Mutations in a minibinder designed against YwqN

The starting design is a 70-residue minibinder modelled against the bacterial protein YwqN, a putative NAD(P)H-dependent FMN-containing oxidoreductase.

Target sequence: MKVMVITGSPNKNGLTAACGEQAGLGAAHAGAEVYHVRLNDMNIGLCHACSGGWGTCRDEHYCQVQDDFQDLHATLKEMDGFVIVTPVYWGDMSESTKAFLDRLRRCEAFKKSGSFLSGKPFIIVAAAGGSGNGVMSCLSSMERFVDHNKGVKFDNLGVTRRNKEHKLKAIFESTKTMTEGIKESR

Starting binder sequence: GEEERLRLEAIRRARLYRKIDVYGGNKDPRAVLEGLLSPETLKNPKLRAAADKEFEKALKEREARKAAAQ

Backbone model:
């Protein structure tokens, strides 16, 4: 059983990283092989709007832009559940998170058989280090990605400086519970 | 052609292993790599050998980082 934790922060030691660590520990505690991907350690660029808008992403369901996205996309297909963690940048997800999710959605949007993401559980986490502003709008954008791919919205968590201690524990427990549910449905 | 594309894909998947943090569950790194490779790659000795070569590099790099961090 494989769970991927995806964090999209340039700060390796910040709140997003702490959230990702707790998500991974929760899944591992439930017996999962954990794959923690730090998007900012990857060479993942932007969509090129190939062929005037859509390229192999629409027609063949893989991105033709040569970088780490292609192999990460292939690796995602082997996962049973997902945790996506982003810092809140101005009420939305980080640049690295958005770039990744855009390229992923473009590959999955037109699959007639449905996305490999369909039916799989997701936990979405928005981490706001300051005032806590923008957590809800960030989670809303992340939820839309899950809904577009017909994923199962297992949980959503907003983390701020004020609720960090409590929410880190909640992330651990939520991911553990999600993973236990995957294991039992097998 | 198609065989070369599949070979390069297998190599890239093995190299991706250097950039992800894998833990929990099965502690055998070789079995973890096998779980990331496609069935087509697992069945083809040339694709598997190319992936194994890059995986060995990734394992050495991980061990060096762990040693340096202690």
């Amino acid at each position: 059983m494989k769970v991927m934790v995806i964090t999209g922060s340039p700060n390796k030691n910040g709140l997003t990283a702490a959230c990702g660590e707790q998500a991974g520990l929760g899944a591992a505690h439930a017996g999962a092989e954990v794959y923690h991907v730090r998007l900012n350690d990857m060479n993942i660029g932007l969509c090129h709007a190939c062929s005037g808008g859509w390229g192999t992403c629409r027609d063949e369901h893989y991105c033709q832009v040569q970088d780490d996205f292609q192999d990460l996309h292939a690796t995602l297909k082997e996962m049973d559940g997902f945790v996506i963690v982003t810092p809140v940048y101005w009420g939305d997800m980080s640049e690295s998170t958005k770039a990744f999710l855009d390229r992923l959605r473009r590959c999955e949007a037109f699959k007639k058989s449905g996305s490999f993401l369909s039916g799989k559980p997701f936990i979405i986490v928005a981490a706001a280090g300051g005032s806590g502003n923008g957590v809800m709008s960030c989670l809303s954008s992340m939820e839309r990605f899950v809904d577009h791919n017909k994923g199962v919205k297992f949980d959503n968590l907003g983390v701020t400086r004020r609720n960090k201690e409590h929410k880190l524990k909640a992330i651990f427990e939520s991911t553990k519970t999600m993973t236990e549910g995957i294991k039992e449905s097998r | 052609g198609e065989e070369e594309r599949l070979r390069l894909e297998a190599i890239r998947r093995a190299r991706l292993y250097r950039k992800i943090d894998v833990y929990g569950g099965n502690k055998d790194p070789r079995a973890v790599l096998e779980g990331l490779l496609s069935p087509e790659t697992l069945k083809n000795p040339k694709l598997r050998a190319a992936a194994d070569k890059e995986f060995e590099k990734a394992l050495k790099e991980r061990e060096a980082r762990k040693a340096a961090a202690q």

The binder's first helix rests R12, L16 and K19 on a patch formed by target M42, D68 and D71. A short binder strand then runs beside a target strand, with backbone hydrogen bonds from D21 to target H36 and from Y23 to target V34. Binder I20, V22 and L36 gather around target Y35. All structures and outcomes here are computational predictions, and none has been measured.

The first candidate is K19→R + Y23→F. Binder K19 touches target M42 and forms a salt bridge with D68, while Y23 lies against target G24, A28 and V34. The modelled interface is plausibly less stable than at the start. No reliable pose emerges, and the loss cannot be assigned to either of these conservative mutations.

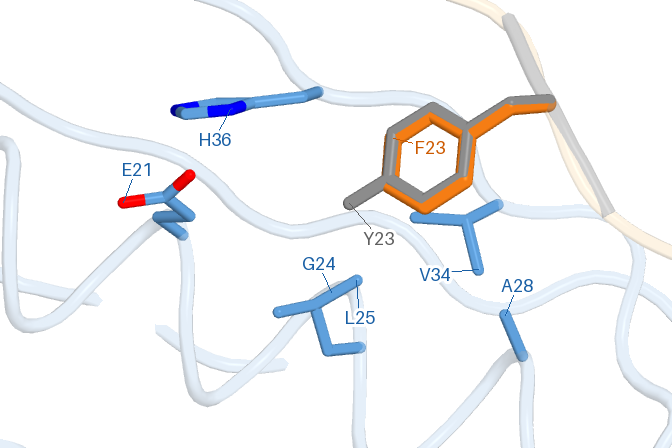
Y23→F near target E21, G24, L25, A28, V34 and H36, with the old side chain gray, the new one orange and target residues blue. The close-ups each come from a single predicted structure, whose polar contacts are dashed; a bond that most other predictions lack is treated as absent in the text.

G24→F alters a glycine in the binder's strand that only grazes target A28, A32 and E33. Predicted engagement of the target wanes sharply. The model cannot place this variant with confidence; a ring may be too bulky where the two backbones approach.

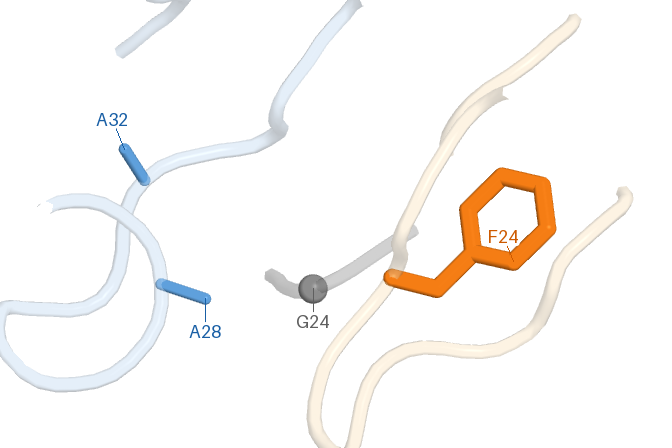
G24→F near target A28 and A32.

R12→Y + G24→L changes the same glycine along with the helix arginine that rests on target D71. Much weaker binding is computed, with no dependable pose. Leucine could crowd the strand and tyrosine may suit the acidic patch poorly, but the effects are not separated.

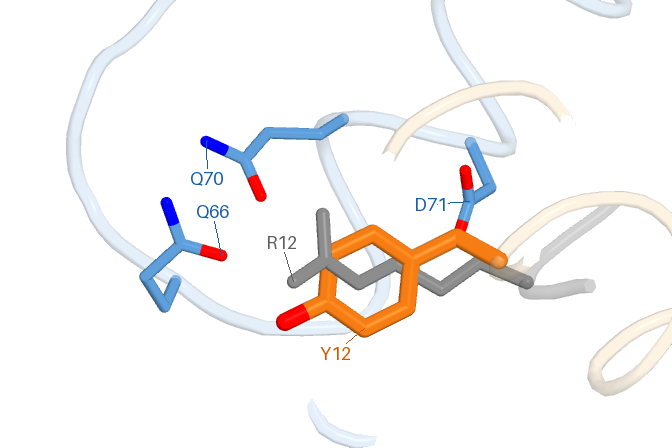
R12→Y, laid onto the earlier design's pose, near target Q66, Q70 and D71.

R12→I puts a branched hydrocarbon in place of the arginine on target D71. This variant is predicted to bind far less strongly than the best design so far, still the starting one. Its placement is uncertain, but isoleucine offers an aspartate neither positive charge nor a hydrogen bond.

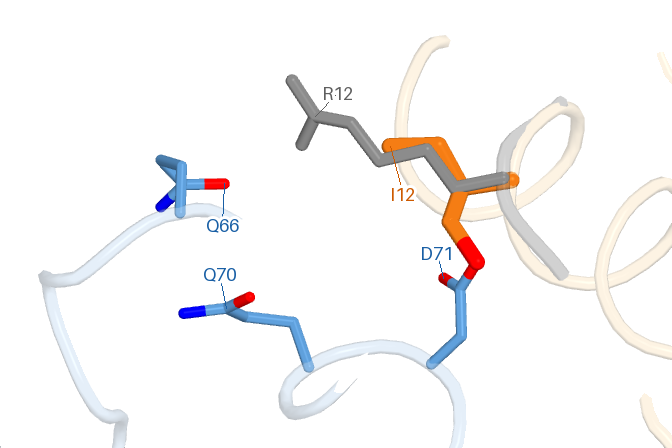
R12→I near target Q66, Q70 and D71.

R12→E reverses the charge next to target D71. The prediction is probably a much worse binder, again without a settled pose. Repulsion between the two carboxylates is a likely cause.

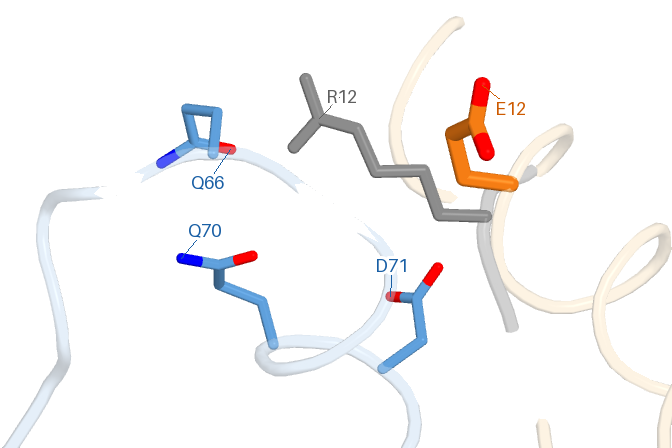
R12→E near target Q66, Q70 and D71.

Y23→L + G24→S replaces both the binder ring lying on target G24, A28 and V34 and the glycine beside it. Predicted affinity is far lower, and the binding geometry is unresolved. Reduced packing at 23 or an added side chain at 24 could be responsible.

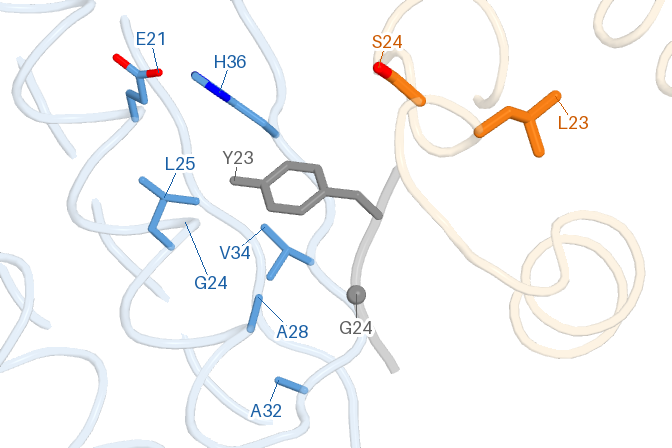
Y23→L + G24→S, laid onto the earlier design's pose, near target E21, G24, L25, A28, A32, V34 and H36.

L36→R changes a leucine in the binder's second helix that leans on target Y35. The predicted interface is plausibly less stable. No trustworthy pose is available, though a charged group would be a poor replacement in this hydrophobic cluster.

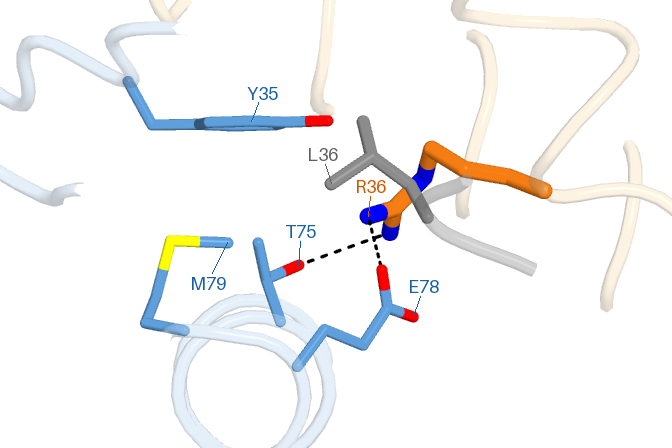
L36→R near target Y35, T75, E78 and M79.

G24→N gives the strand glycine, close to target A28, A32 and E33, a modest polar side chain. Modelled engagement declines, and the pose is uncertain. The loss is smaller than with phenylalanine, consistent with a site short of room.

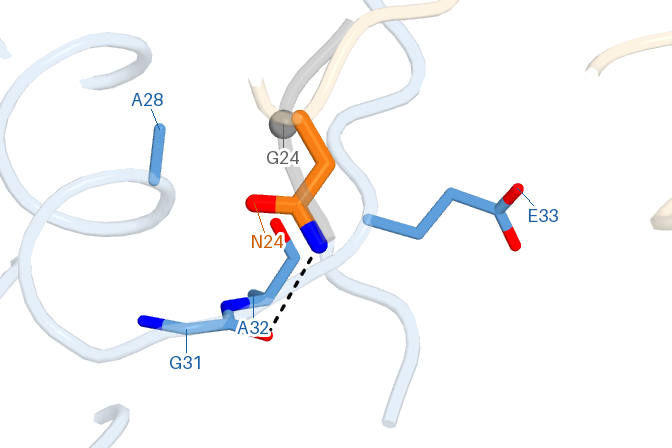
G24→N near target A28, G31, A32 and E33.

E9→Q + Y23→F neutralizes a helix glutamate that brushes target D71 and A74, and removes the hydroxyl from the ring over target G24, A28 and V34. Computed binding is essentially unaltered, and the starting design is retained. Q9 still brushes D71, and F23 keeps the packing and the backbone bond to V34. The hydroxyl appears dispensable here, which casts suspicion on K19→R in the first candidate without isolating it.

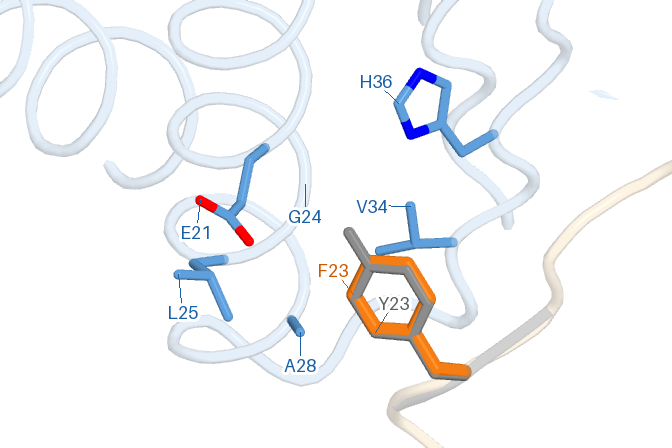
Y23→F near target E21, G24, L25, A28, V34 and H36.

K19→E swaps the lysine that touches target M42 and pairs with D68 for an acid. The variant is expected to bind less strongly than the best design so far. Its pose is unclear, but a salt bridge has presumably become a repulsion.

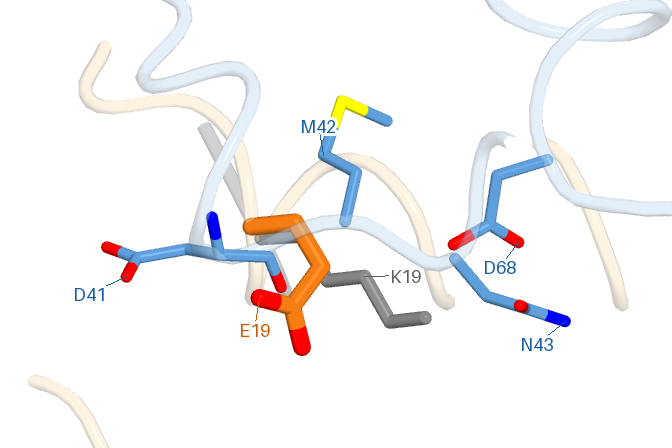
K19→E near target D41, M42, N43 and D68.

N26→L changes a binder loop residue in faint contact with target E33. The model indicates a probably worse binder and gives no firm pose. So slight a contact does not explain the result.

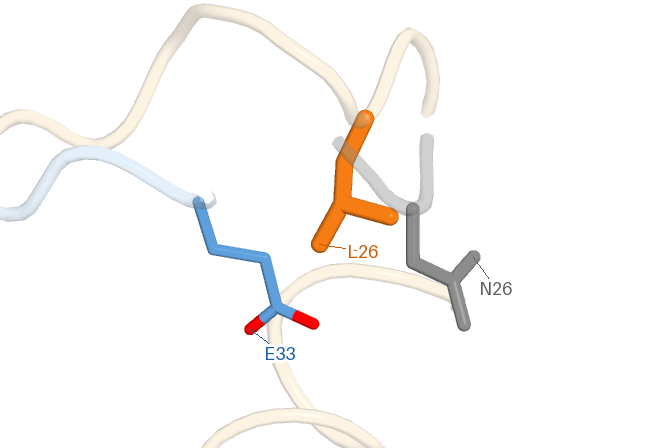
N26→L near target E33.

R12→H places an imidazole where the arginine meets target D71. Predicted affinity is far higher, and this becomes the best design so far. H12 packs against target Q70 and D71 and hydrogen bonds to D71. Binder R13 now reaches target T75 and forms a salt bridge with E78, although the backbone bond from binder G25 to target A32 is lost. A compact hydrogen-bond donor may seat the helix in a way the other residues tried here cannot.

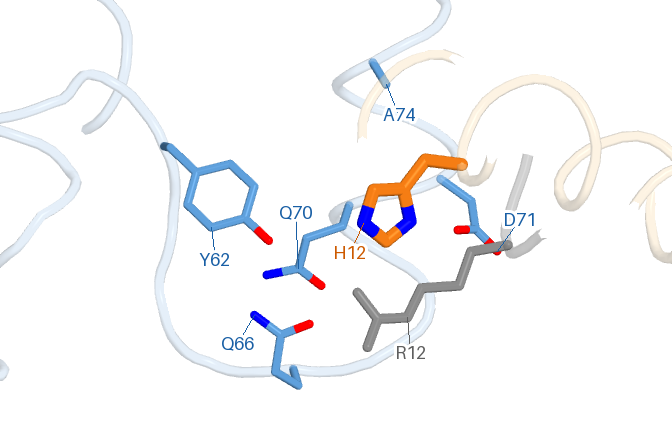
R12→H near target Y62, Q66, Q70, D71 and A74.

E9→K is made on the H12 design, in which binder E9 forms a salt bridge with target K77. The modelled interface is plausibly much less stable. K9 finds no lasting partner, H12 loses target Q70, and R13 loses its packing on T75 and E78, though binder I20 gains contact with Y35. Glutamine was tolerated earlier, so a positive charge near K77 may matter more than the missing bridge.

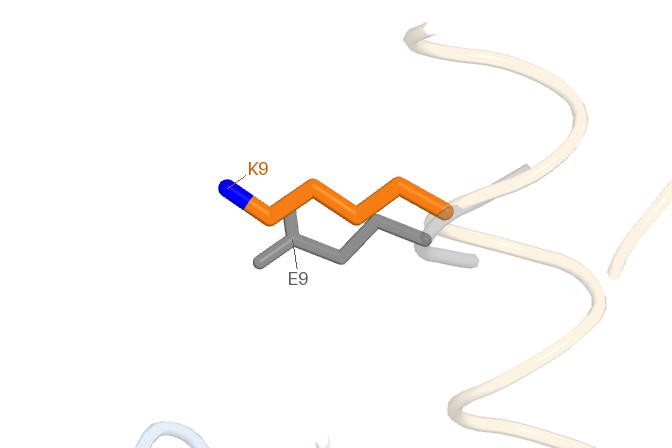
E9→K, with the old binder laid onto the new pose and no target residue close enough to draw.

G35→S + A69→E changes a second-helix glycine whose backbone hydrogen bonds to target K2, and a fourth-helix alanine with no persistent target contact. Predicted engagement intensifies, and both mutations are carried forward. S35 sits lightly by target K2, E33 and Y35, while E69 makes no consistent contact in this model. Elsewhere, H12 gains a hydrogen bond to target Y62, the N26 backbone bonds to target E33, and binder V32 meets target Y35. The gain may reflect a small overall adjustment, and neither mutation can be credited alone.

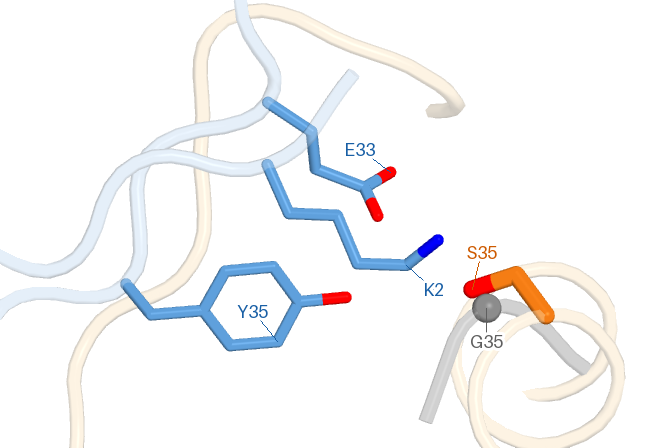
G35→S near target K2, E33 and Y35.

R18→W + S35→K replaces a first-helix arginine that forms salt bridges with target D68 and D71, together with the serine by target K2, E33 and Y35. Far weaker binding is computed, and no convincing pose is found. Tryptophan cannot keep those bridges, and lysine brings bulk and like charge toward K2; either could account for the drop.

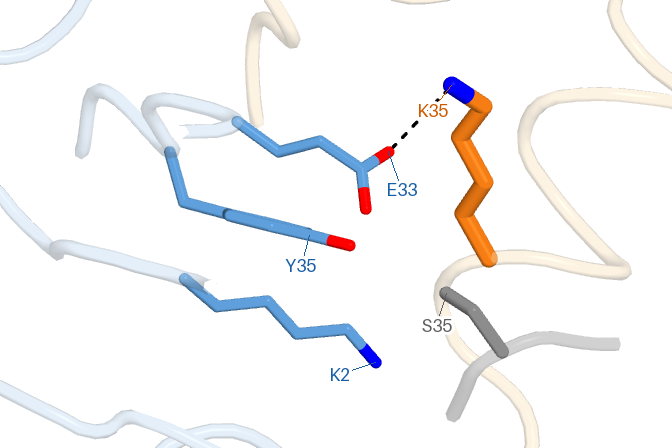
S35→K near target K2, E33 and Y35.

R15→F changes another helix arginine that lies against target D71. This variant is predicted to bind much less strongly than the best design so far. The pose is undetermined, but a nonpolar ring probably complements the acidic patch poorly.

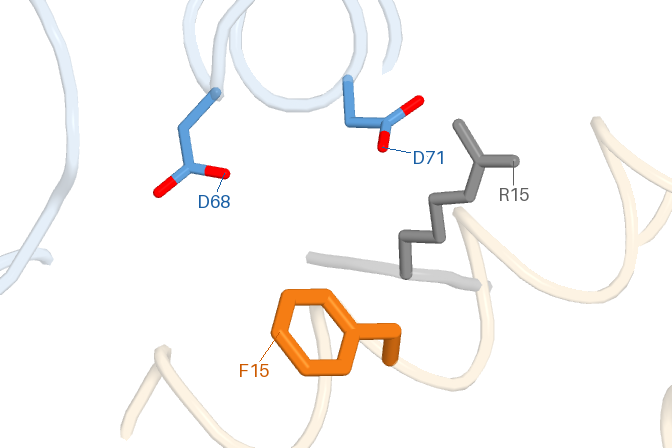
R15→F near target D68 and D71.

K19→Y exchanges the lysine paired with target D68 for a phenol. The prediction is probably a better binder, and the mutation is kept. Y19 hydrogen bonds to D68 and packs against D41, M42 and D68. Binder L16 gains target V37, and Y23 shifts from target A28 toward E21 and L25, while I20 and V22 lose target V37 and E33, respectively. Tyrosine apparently combines a donor for the aspartate with broader packing, so positive charge is not essential here.

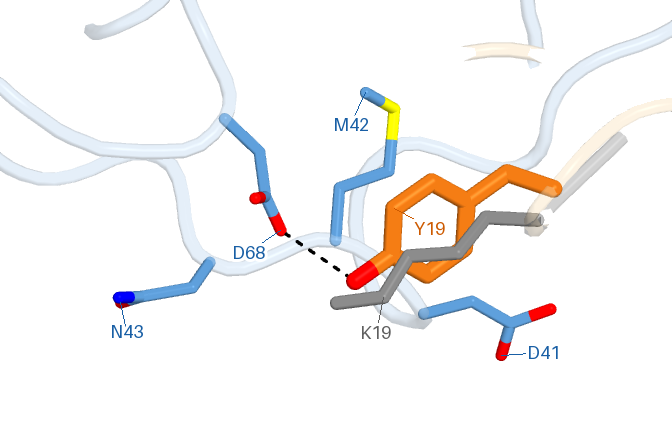
K19→Y near target D41, M42, N43 and D68.

The best design overall carries R12→H + K19→Y + G35→S + A69→E. It has a confidently modelled interface and is predicted to bind far better than the start.

Final binder sequence: GEEERLRLEAIHRARLYRYIDVYGGNKDPRAVLESLLSPETLKNPKLRAAADKEFEKALKEREARKAAEQ

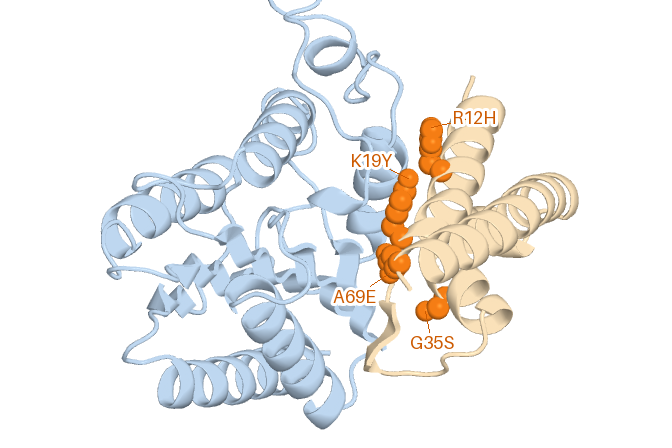
The final complex, with the target pale blue, the binder pale orange and side chains that differ from the start as orange spheres.

The predictions favor a first helix that surrounds target D68 and D71 with hydrogen-bond donors and positive charge. Histidine at 12 bonds to target Y62 and D71, tyrosine at 19 bonds to D68 while covering M42, and arginines at 13, 15 and 18 pair with target acids. Between them, L16 fills a largely hydrophobic patch of target V37, M42, L72 and T75. The binder strand should keep its backbone bonds to target V34 and H36, with an aromatic ring at 23 and glycine at 24. Around target Y35, the models favor hydrophobic residues at 20, 22 and 36 and accommodate a small serine at 35, which in the final model hydrogen bonds to target E33 and Y35. At the edge, binder E69 pairs with target K12 but lies near the like-charged D41, so its own value is uncertain. The predictions argue against acids at 12 or 19, nonpolar residues at 12 or 15, positive charge at 9 or 36, leucine at 26 and added bulk at 24.